Student: A methionine lies on a strand of the target, a PepSY-like domain-containing protein from Porphyromonas, with its greasy side chain open to a binding partner. How does a 77-residue minibinder fit around it?

The target sequence is MKTLNDRYANARILDVDYDNGMVEVEIRHDKKEKEVLFTKSCEWISTSWEVAQRNVPEVVMQALRQKYPNGRIDDIDFIEMPQGSYYRFEIELSGDRDEYVYITPQGVITEVSVYHK

The starting binder is MEFIKVIRGASIEEQLRLIREKPKEIQEKGNVEEGKALLSLTLELIQKNEKAGYNFIMFIVYMLQLRDFLKRMRKLQ

Structure prediction before any mutation:
Amino acid sequence: MKTLNDRYANARILDVDYDNGMVEVEIRHDKKEKEVLFTKSCEWISTSWEVAQRNVPEVVMQALRQKYPNGRIDDIDFIEMPQGSYYRFEIELSGDRDEYVYITPQGVITEVSVYHK
Amino acid sequence: MEFIKVIRGASIEEQLRLIREKPKEIQEKGNVEEGKALLSLTLELIQKNEKAGYNFIMFIVYMLQLRDFLKRMRKLQ
Repeated sequence: MKTLNDRYANARILDVDYDNGMVEVEIRHDKKEKEVLFTKSCEWISTSWEVAQRNVPEVVMQALRQKYPNGRIDDIDFIEMPQGSYYRFEIELSGDRDEYVYITPQGVITEVSVYHK
Repeated sequence: MEFIKVIRGASIEEQLRLIREKPKEIQEKGNVEEGKALLSLTLELIQKNEKAGYNFIMFIVYMLQLRDFLKRMRKLQ
């Protein structure tokens, strides 16, 4: 937890869970509820929190709508990683398909897997 | 699991390709144990490649996708 305090000053720990070989920490920091992931050896993997659509850069929204013009946005998260950040969209598609779409702040879409319900 | 041995022994480029593609097969079969094994391997590779730049980021992206997939399967049980 020393690394958490170094990275997120004054964060309040809401929950700590071990799942799938990772340490999952929920915190309250900067008026947001954030999820911080670490490896078992406490190496930082990522930090994420939900963002409102109005706070997503227009270039990112344009990229999403061009690729998925009929997708309904269920959730938007911002994800910080050691060497870059992504907006992650949970998109509900026709036929009850859910898809996670990762888009950089510059509007570059990554290839992501398709989930079925 | 044979695909775990294949991925572990492959080059970084092959590891990324296989980790991107294998979850589609696992999802079609609904094979939770294969999903867990692939997630564990992906975490191992993240630790080995933490200074690999772009490749490190893609390992994390694919790991997060697998984690979300496994969480969805767990809720269905």

Tutor: That is target M81. The binder's helix 4 crosses it and the nearby tyrosines and reaches an acidic patch, with helix 3 alongside. Every structure and effect we discuss is computed, and none is measured. Each mutant is compared with the incumbent, the best design so far.

Student: On helix 4, binder R72 forms a salt bridge with target D98. What does R72K do?

Tutor: It is predicted to be harmless, with no gain, so the incumbent stays. Lysine hydrogen-bonds to target Y100 instead, apparently an even trade.

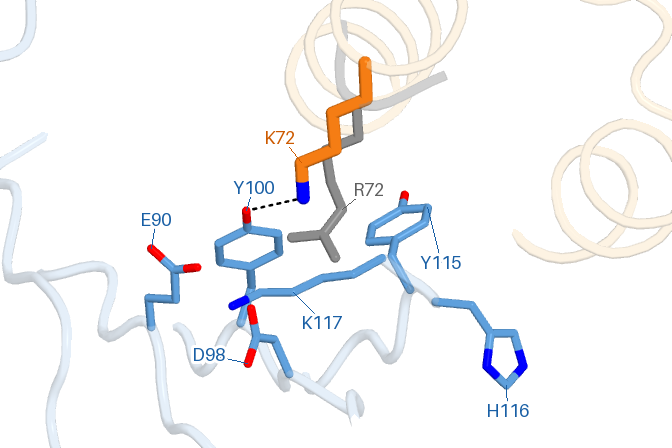
R72K near target D98 and Y100, with the old side chain gray, the new one orange and target residues blue. In every panel, a dashed line is a polar contact in that particular model; some don't hold up in repeat predictions, and the text doesn't count them.

Student: Q47, on helix 3, touches target T39 and hydrogen-bonds to S41. What about Q47K?

Tutor: Predicted binding is about the same, and glutamine stays. Lysine pairs with target E43, and binder R20 gains a hydrogen bond to the backbone of target V112. These may simply offset what is lost.

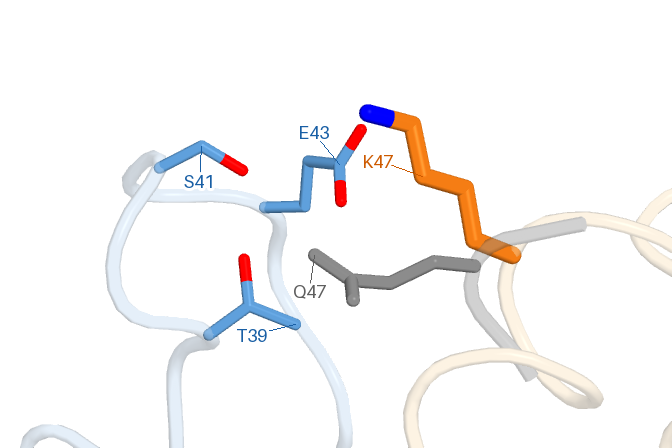
Q47K with target T39, S41 and E43.

Student: Back on helix 4, M63 rests against target M22 and I45. How does M63Y fare?

Tutor: This mutant is expected to be a far weaker binder. It has no reliable pose, so I can only infer that a rigid ring is too bulky here.

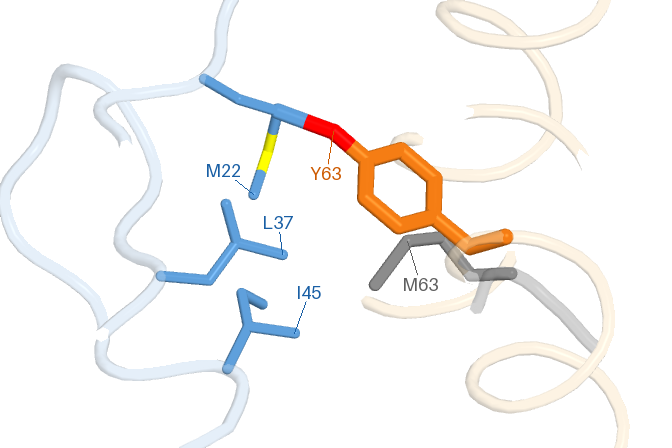
M63Y with target M22, L37 and I45.

Student: L66, on the same helix, only grazes target Y115. And L66K?

Tutor: It is predicted to be very harmful, and the binder cannot be placed with confidence. So faint a contact doesn't explain that; perhaps the charge disturbs the binder's own packing.

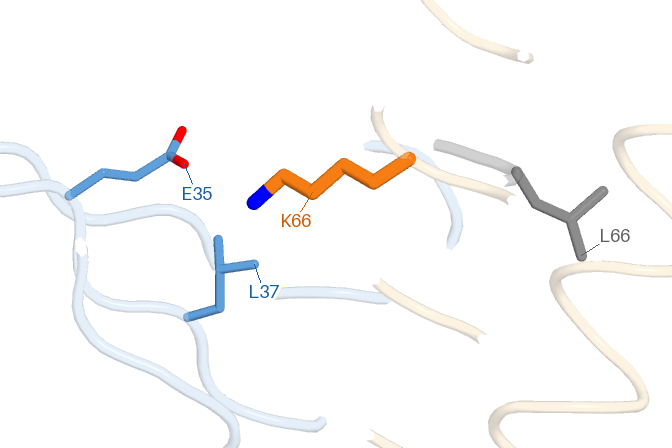
L66K laid onto the earlier design's pose, near target E35 and L37.

Student: Its neighbor R67 lies against target M22 and L37 and forms salt bridges with E24 and E35. What happens with R67W?

Tutor: A much weaker binder is expected, with no trustworthy pose. Tryptophan has no charge to offer those glutamates, which probably matters, as may its bulk.

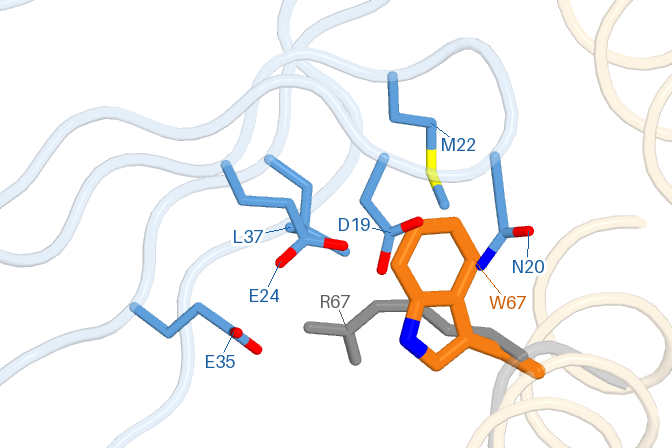
R67W laid onto the earlier design's pose, near target M22, E24, E35 and L37.

Student: Suppose M63, against target M22 and I45, takes the mutation M63L.

Tutor: That is predicted to be harmless, though it isn't carried forward. Leucine touches the same residues, suggesting that the spot accepts a medium-sized hydrophobic side chain more readily than tyrosine.

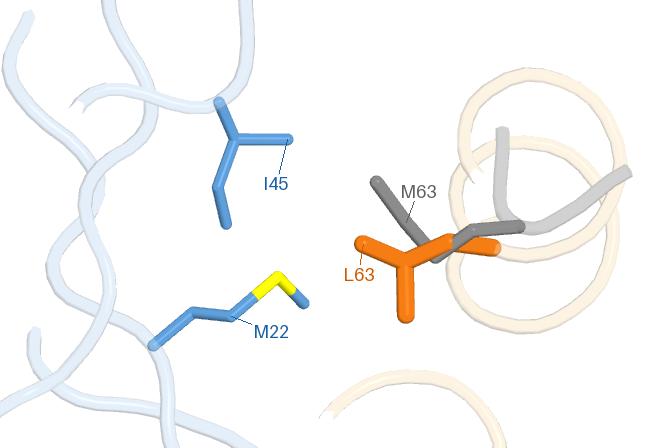
M63L with target M22 and I45.

Student: Near the start of helix 4, I57 contacts target Q83 and Y86. What does I57N do?

Tutor: The mutant is expected to be a far stronger binder and becomes the incumbent. Asparagine touches target M81, Q83 and Y86, and hydrogen-bonds to Y86 and the backbone of Q83 and G84. Binder F56 also gains a backbone hydrogen bond to target Q83. The small amide seems to satisfy polar groups that isoleucine cannot, outweighing lost contacts at binder Q65 and F69.

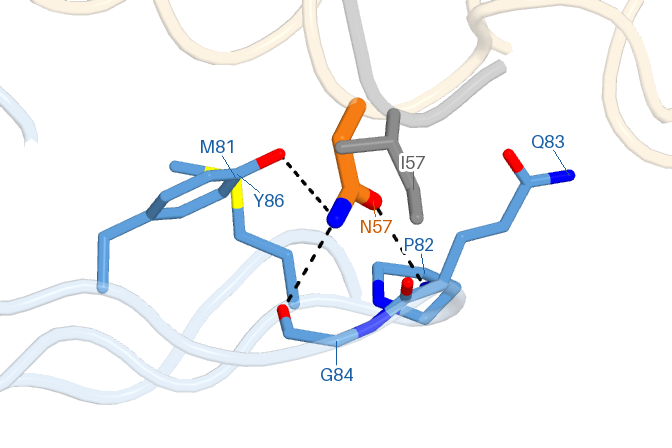
I57N with target M81, Q83, G84 and Y86.

Student: A turn along, I60 sits against target I45, M81 and P82. How about I60L?

Tutor: It is predicted to be very harmful. Leucine keeps target M81 and P82 but misses I45, and the hydrogen bonds from binder F56 to target Q83 and binder N57 to target G84 disappear. Moving a branch in the side chain may change how the helix sits.

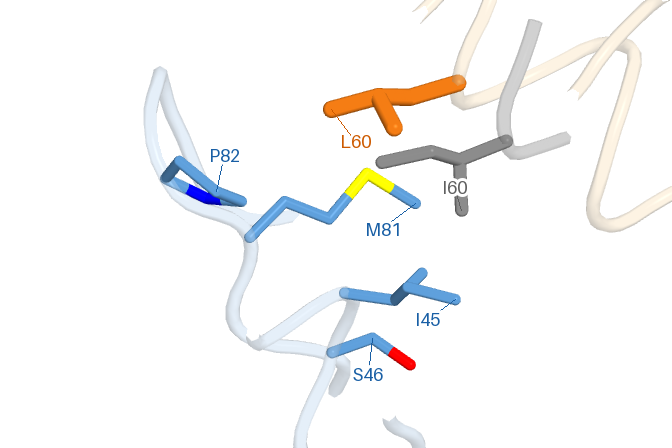
I60L with target I45, M81 and P82.

Student: And I60H, replacing that isoleucine among the same target residues?

Tutor: Expect a far weaker binder. Histidine touches them all and even hydrogen-bonds to the backbone of target I45, but binder G53 and F56 lose backbone hydrogen bonds to target Q83. Both replacements suggest that isoleucine's shape helps seat the binder against that loop.

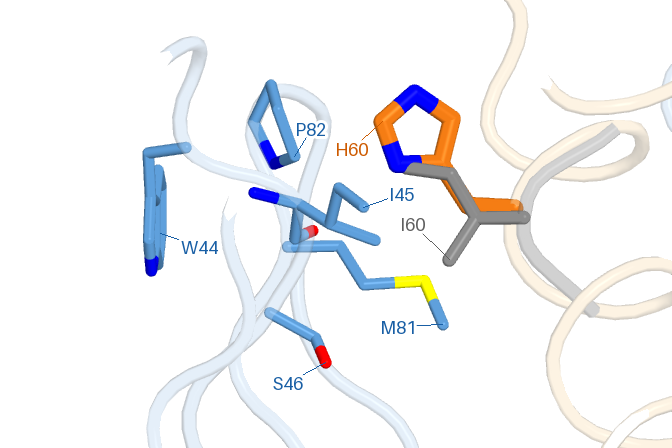
I60H with target I45, S46, M81 and P82.

Student: V61, next on helix 4, touches target M81 and Y102. What comes of V61I?

Tutor: It is predicted to be helpful and joins the incumbent. Isoleucine keeps those contacts and adds target Y86 and E111, so its extra carbon probably fills spare room over the sheet.

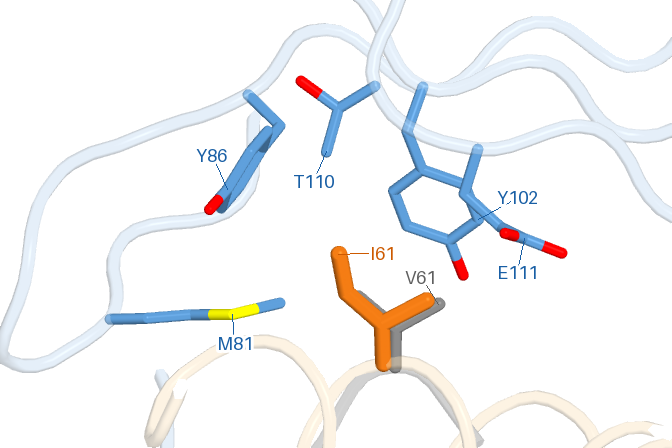
V61I with target M81, Y86, Y102 and E111.

Student: F56, at the head of helix 4, leans on target P82 and Q83, with a backbone hydrogen bond to Q83. What about F56V?

Tutor: This is expected to be a stronger binder, and it takes over as incumbent. Valine keeps the P82 contact and the hydrogen bond, while binder N55 now touches target Q83. A smaller side chain may suit the loop, but other hydrogen bonds to Q83 are lost, so the contacts give no clear explanation.

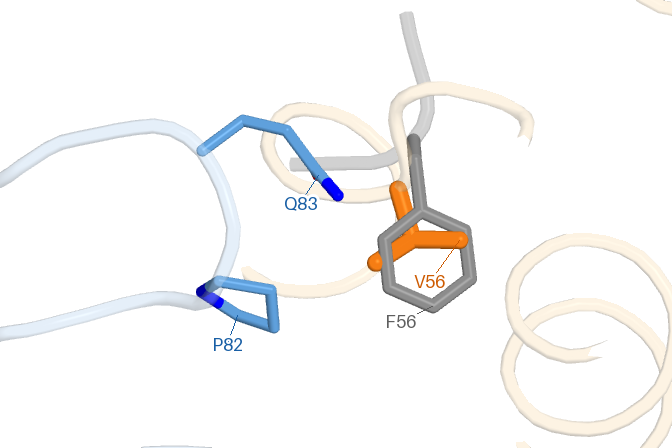
F56V with target P82 and Q83.

Student: E50, on helix 3, touches target P82 and sits near the like charge of target E43. Does E50H change anything?

Tutor: It is predicted to be neutral, leaving the incumbent in place. Histidine still touches P82, and binder Q65 loses its packing against target S113. Any repulsion from E43 seems to cost little.

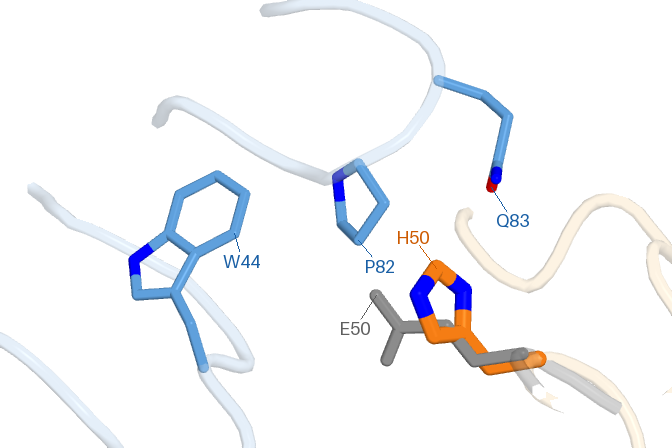
E50H with target W44, P82 and Q83.

Student: What if E50R reverses that charge beside target E43 and P82?

Tutor: The mutant is expected to be neither stronger nor weaker, and is set aside. Arginine touches target W44 and P82 and hydrogen-bonds to the W44 backbone. This position appears tolerant of either charge.

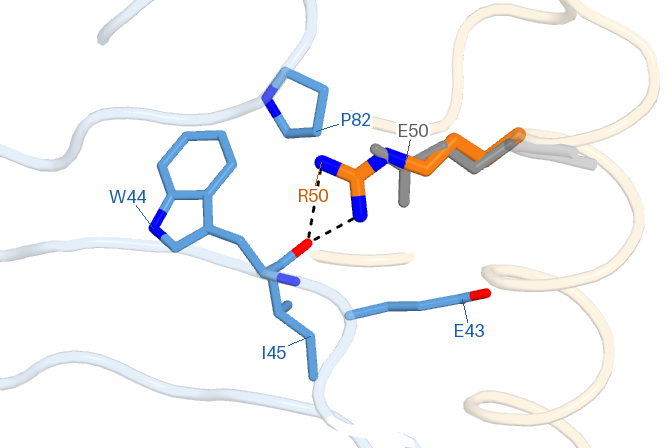
E50R with target E43, W44 and P82.

Student: Midway along helix 4, Q65 touches target S113 and hydrogen-bonds to it. How does Q65M do?

Tutor: It is predicted to be harmless, but glutamine stays. Methionine lies against target Y102, E111 and S113, and that broader packing may compensate for the missing hydrogen bond.

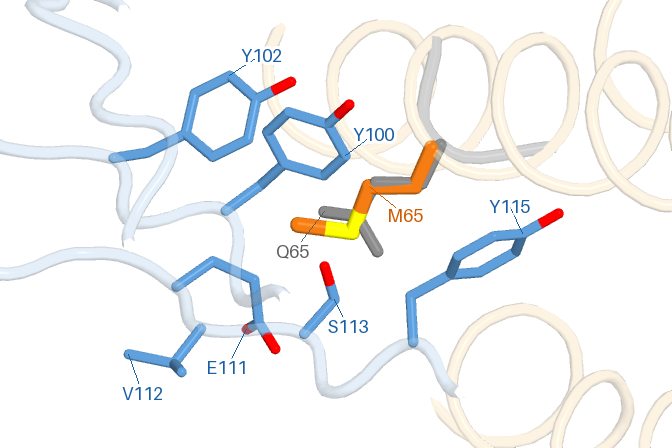
Q65M with target Y102, E111 and S113.

Student: Consider L39A+I61A+R72E+L76F. L39, on helix 3, touches target N20. On helix 4, I61 contacts target M81, Y86, Y102 and E111, R72 now rests on target Y115, and L76 has no lasting partner.

Tutor: Together they are predicted to be very harmful. A61 retains only target Y102, and the other new residues make no steady contact. Hollowing out position 61 is a plausible cause, but no mutation here can be blamed alone.

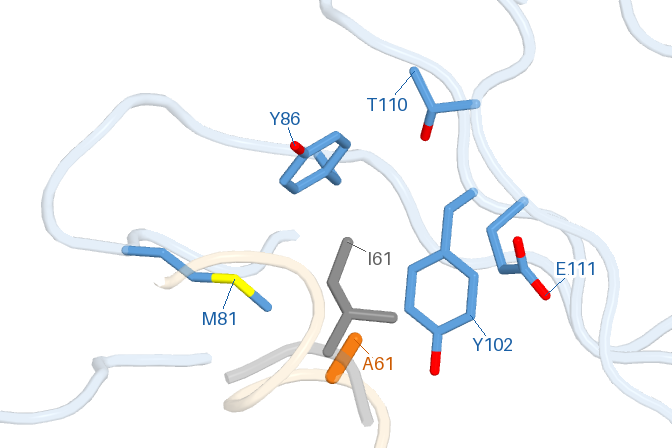
I61A with target M81, Y86, Y102 and E111.

Student: N55, in the loop before helix 4, touches target Q83. What of N55H?

Tutor: Expected binding hardly moves, and the incumbent stands. Histidine also touches Q83, and binder N57 gains a backbone hydrogen bond to it. Either side chain seems adequate at this edge.

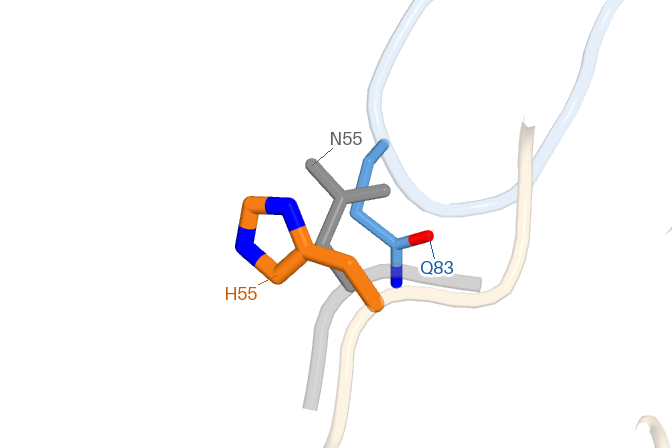
N55H with target Q83.

Student: How about P23V+E50H+D68I+R72W? P23, on helix 2, brushes target Y115, and E50 sits by target P82 and E43. On helix 4, D68 forms a salt bridge with target R88, and R72 touches target Y115.

Tutor: The combination is expected to be a stronger binder and becomes the incumbent. V23 has no steady contact, H50 touches target P82, I68 lies on target Y100, and W72 meets target H116. Binder Q65 also gains packing with target Y100 and a hydrogen bond to Y102. Covering those rings may repay the lost salt bridge, but the credit belongs to the set; only E50H appears alone, where it is neutral.

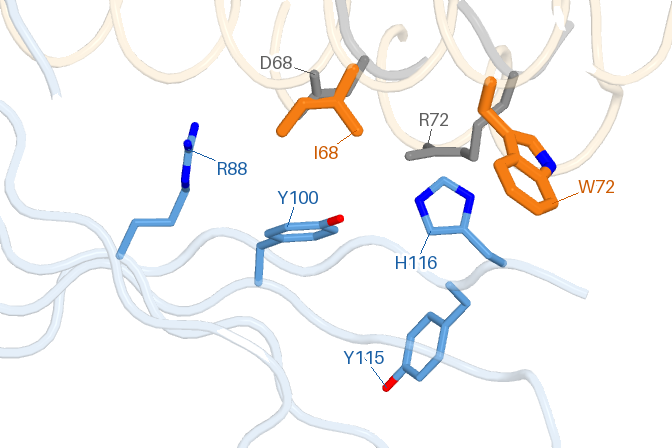
R72W and D68I with target R88, Y100, Y115 and H116.

Student: N57 touches target M81, Q83 and Y86 and hydrogen-bonds to the backbone of Q83 and G84. What does N57I do in this setting?

Tutor: A far weaker binder is expected, so asparagine stays. The pose shifts, isoleucine finds no steady contact, binder I60 leaves target P82, and binder I61 leaves target Y86. This supports the idea that the amide holds the helix in register.

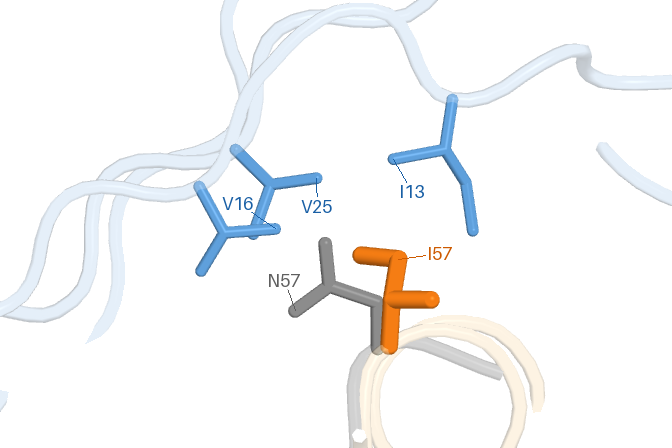
N57I, with the old binder laid onto the new pose, and target I13, V16 and V25.

Student: R20, on helix 2, just skims target E111. And R20H?

Tutor: It is predicted to be harmless and is not kept. Histidine makes no lasting target contact, so there is probably little at stake here.

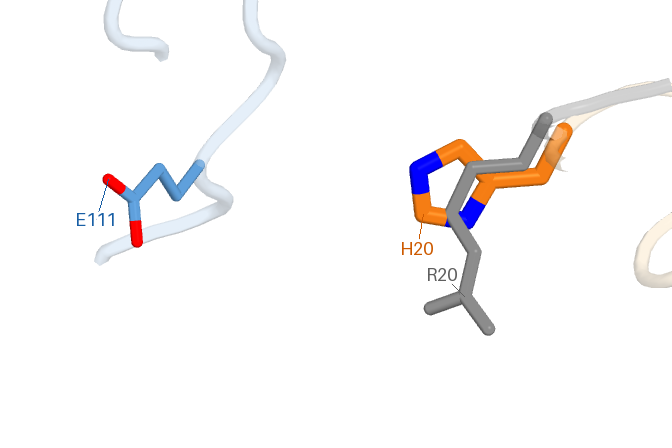
R20H with target E111.

Student: Which design comes out best overall?

Tutor: The one carrying P23V+E50H+F56V+I57N+V61I+D68I+R72W. It is expected to be a far stronger binder than the start, and its interface is modelled with confidence.

Its sequence is MEFIKVIRGASIEEQLRLIREKVKEIQEKGNVEEGKALLSLTLELIQKNHKAGYNVNMFIIYMLQLRIFLKWMRKLQ

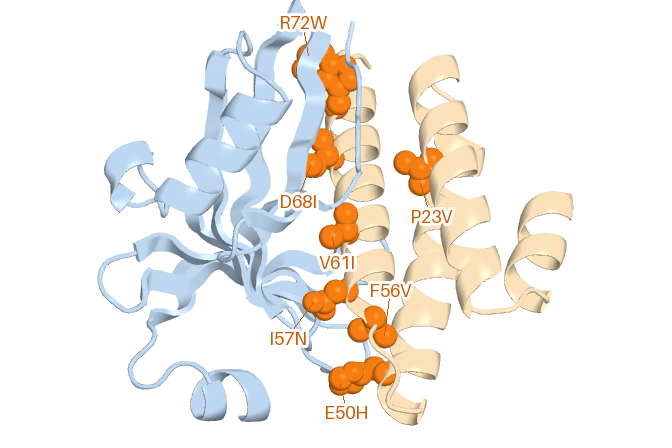
The whole final complex, with the target pale blue, the binder pale orange and side chains that differ from the start as orange spheres.

Student: So what does this target want from a binder?

Tutor: The predictions favor a helix that combines polar anchors with closely fitted hydrophobic side chains. At binder position 57, they favor asparagine, bonded to the backbone of target Q83 and G84. Around target M81, they favor isoleucine at 60 and 61, with valine over phenylalanine at 56 and methionine or leucine at 63. Arginine at 67 suits target E24 and E35. Isoleucine at 68 and tryptophan at 72 are supported only as part of a group, while positions 20, 47, 50, 55 and 65 tolerate the replacements tried.

The predictions argue against isoleucine at 57, leucine or histidine at 60, tyrosine at 63, lysine at 66 and tryptophan at 67, and, less certainly, against shrinking 61 to alanine.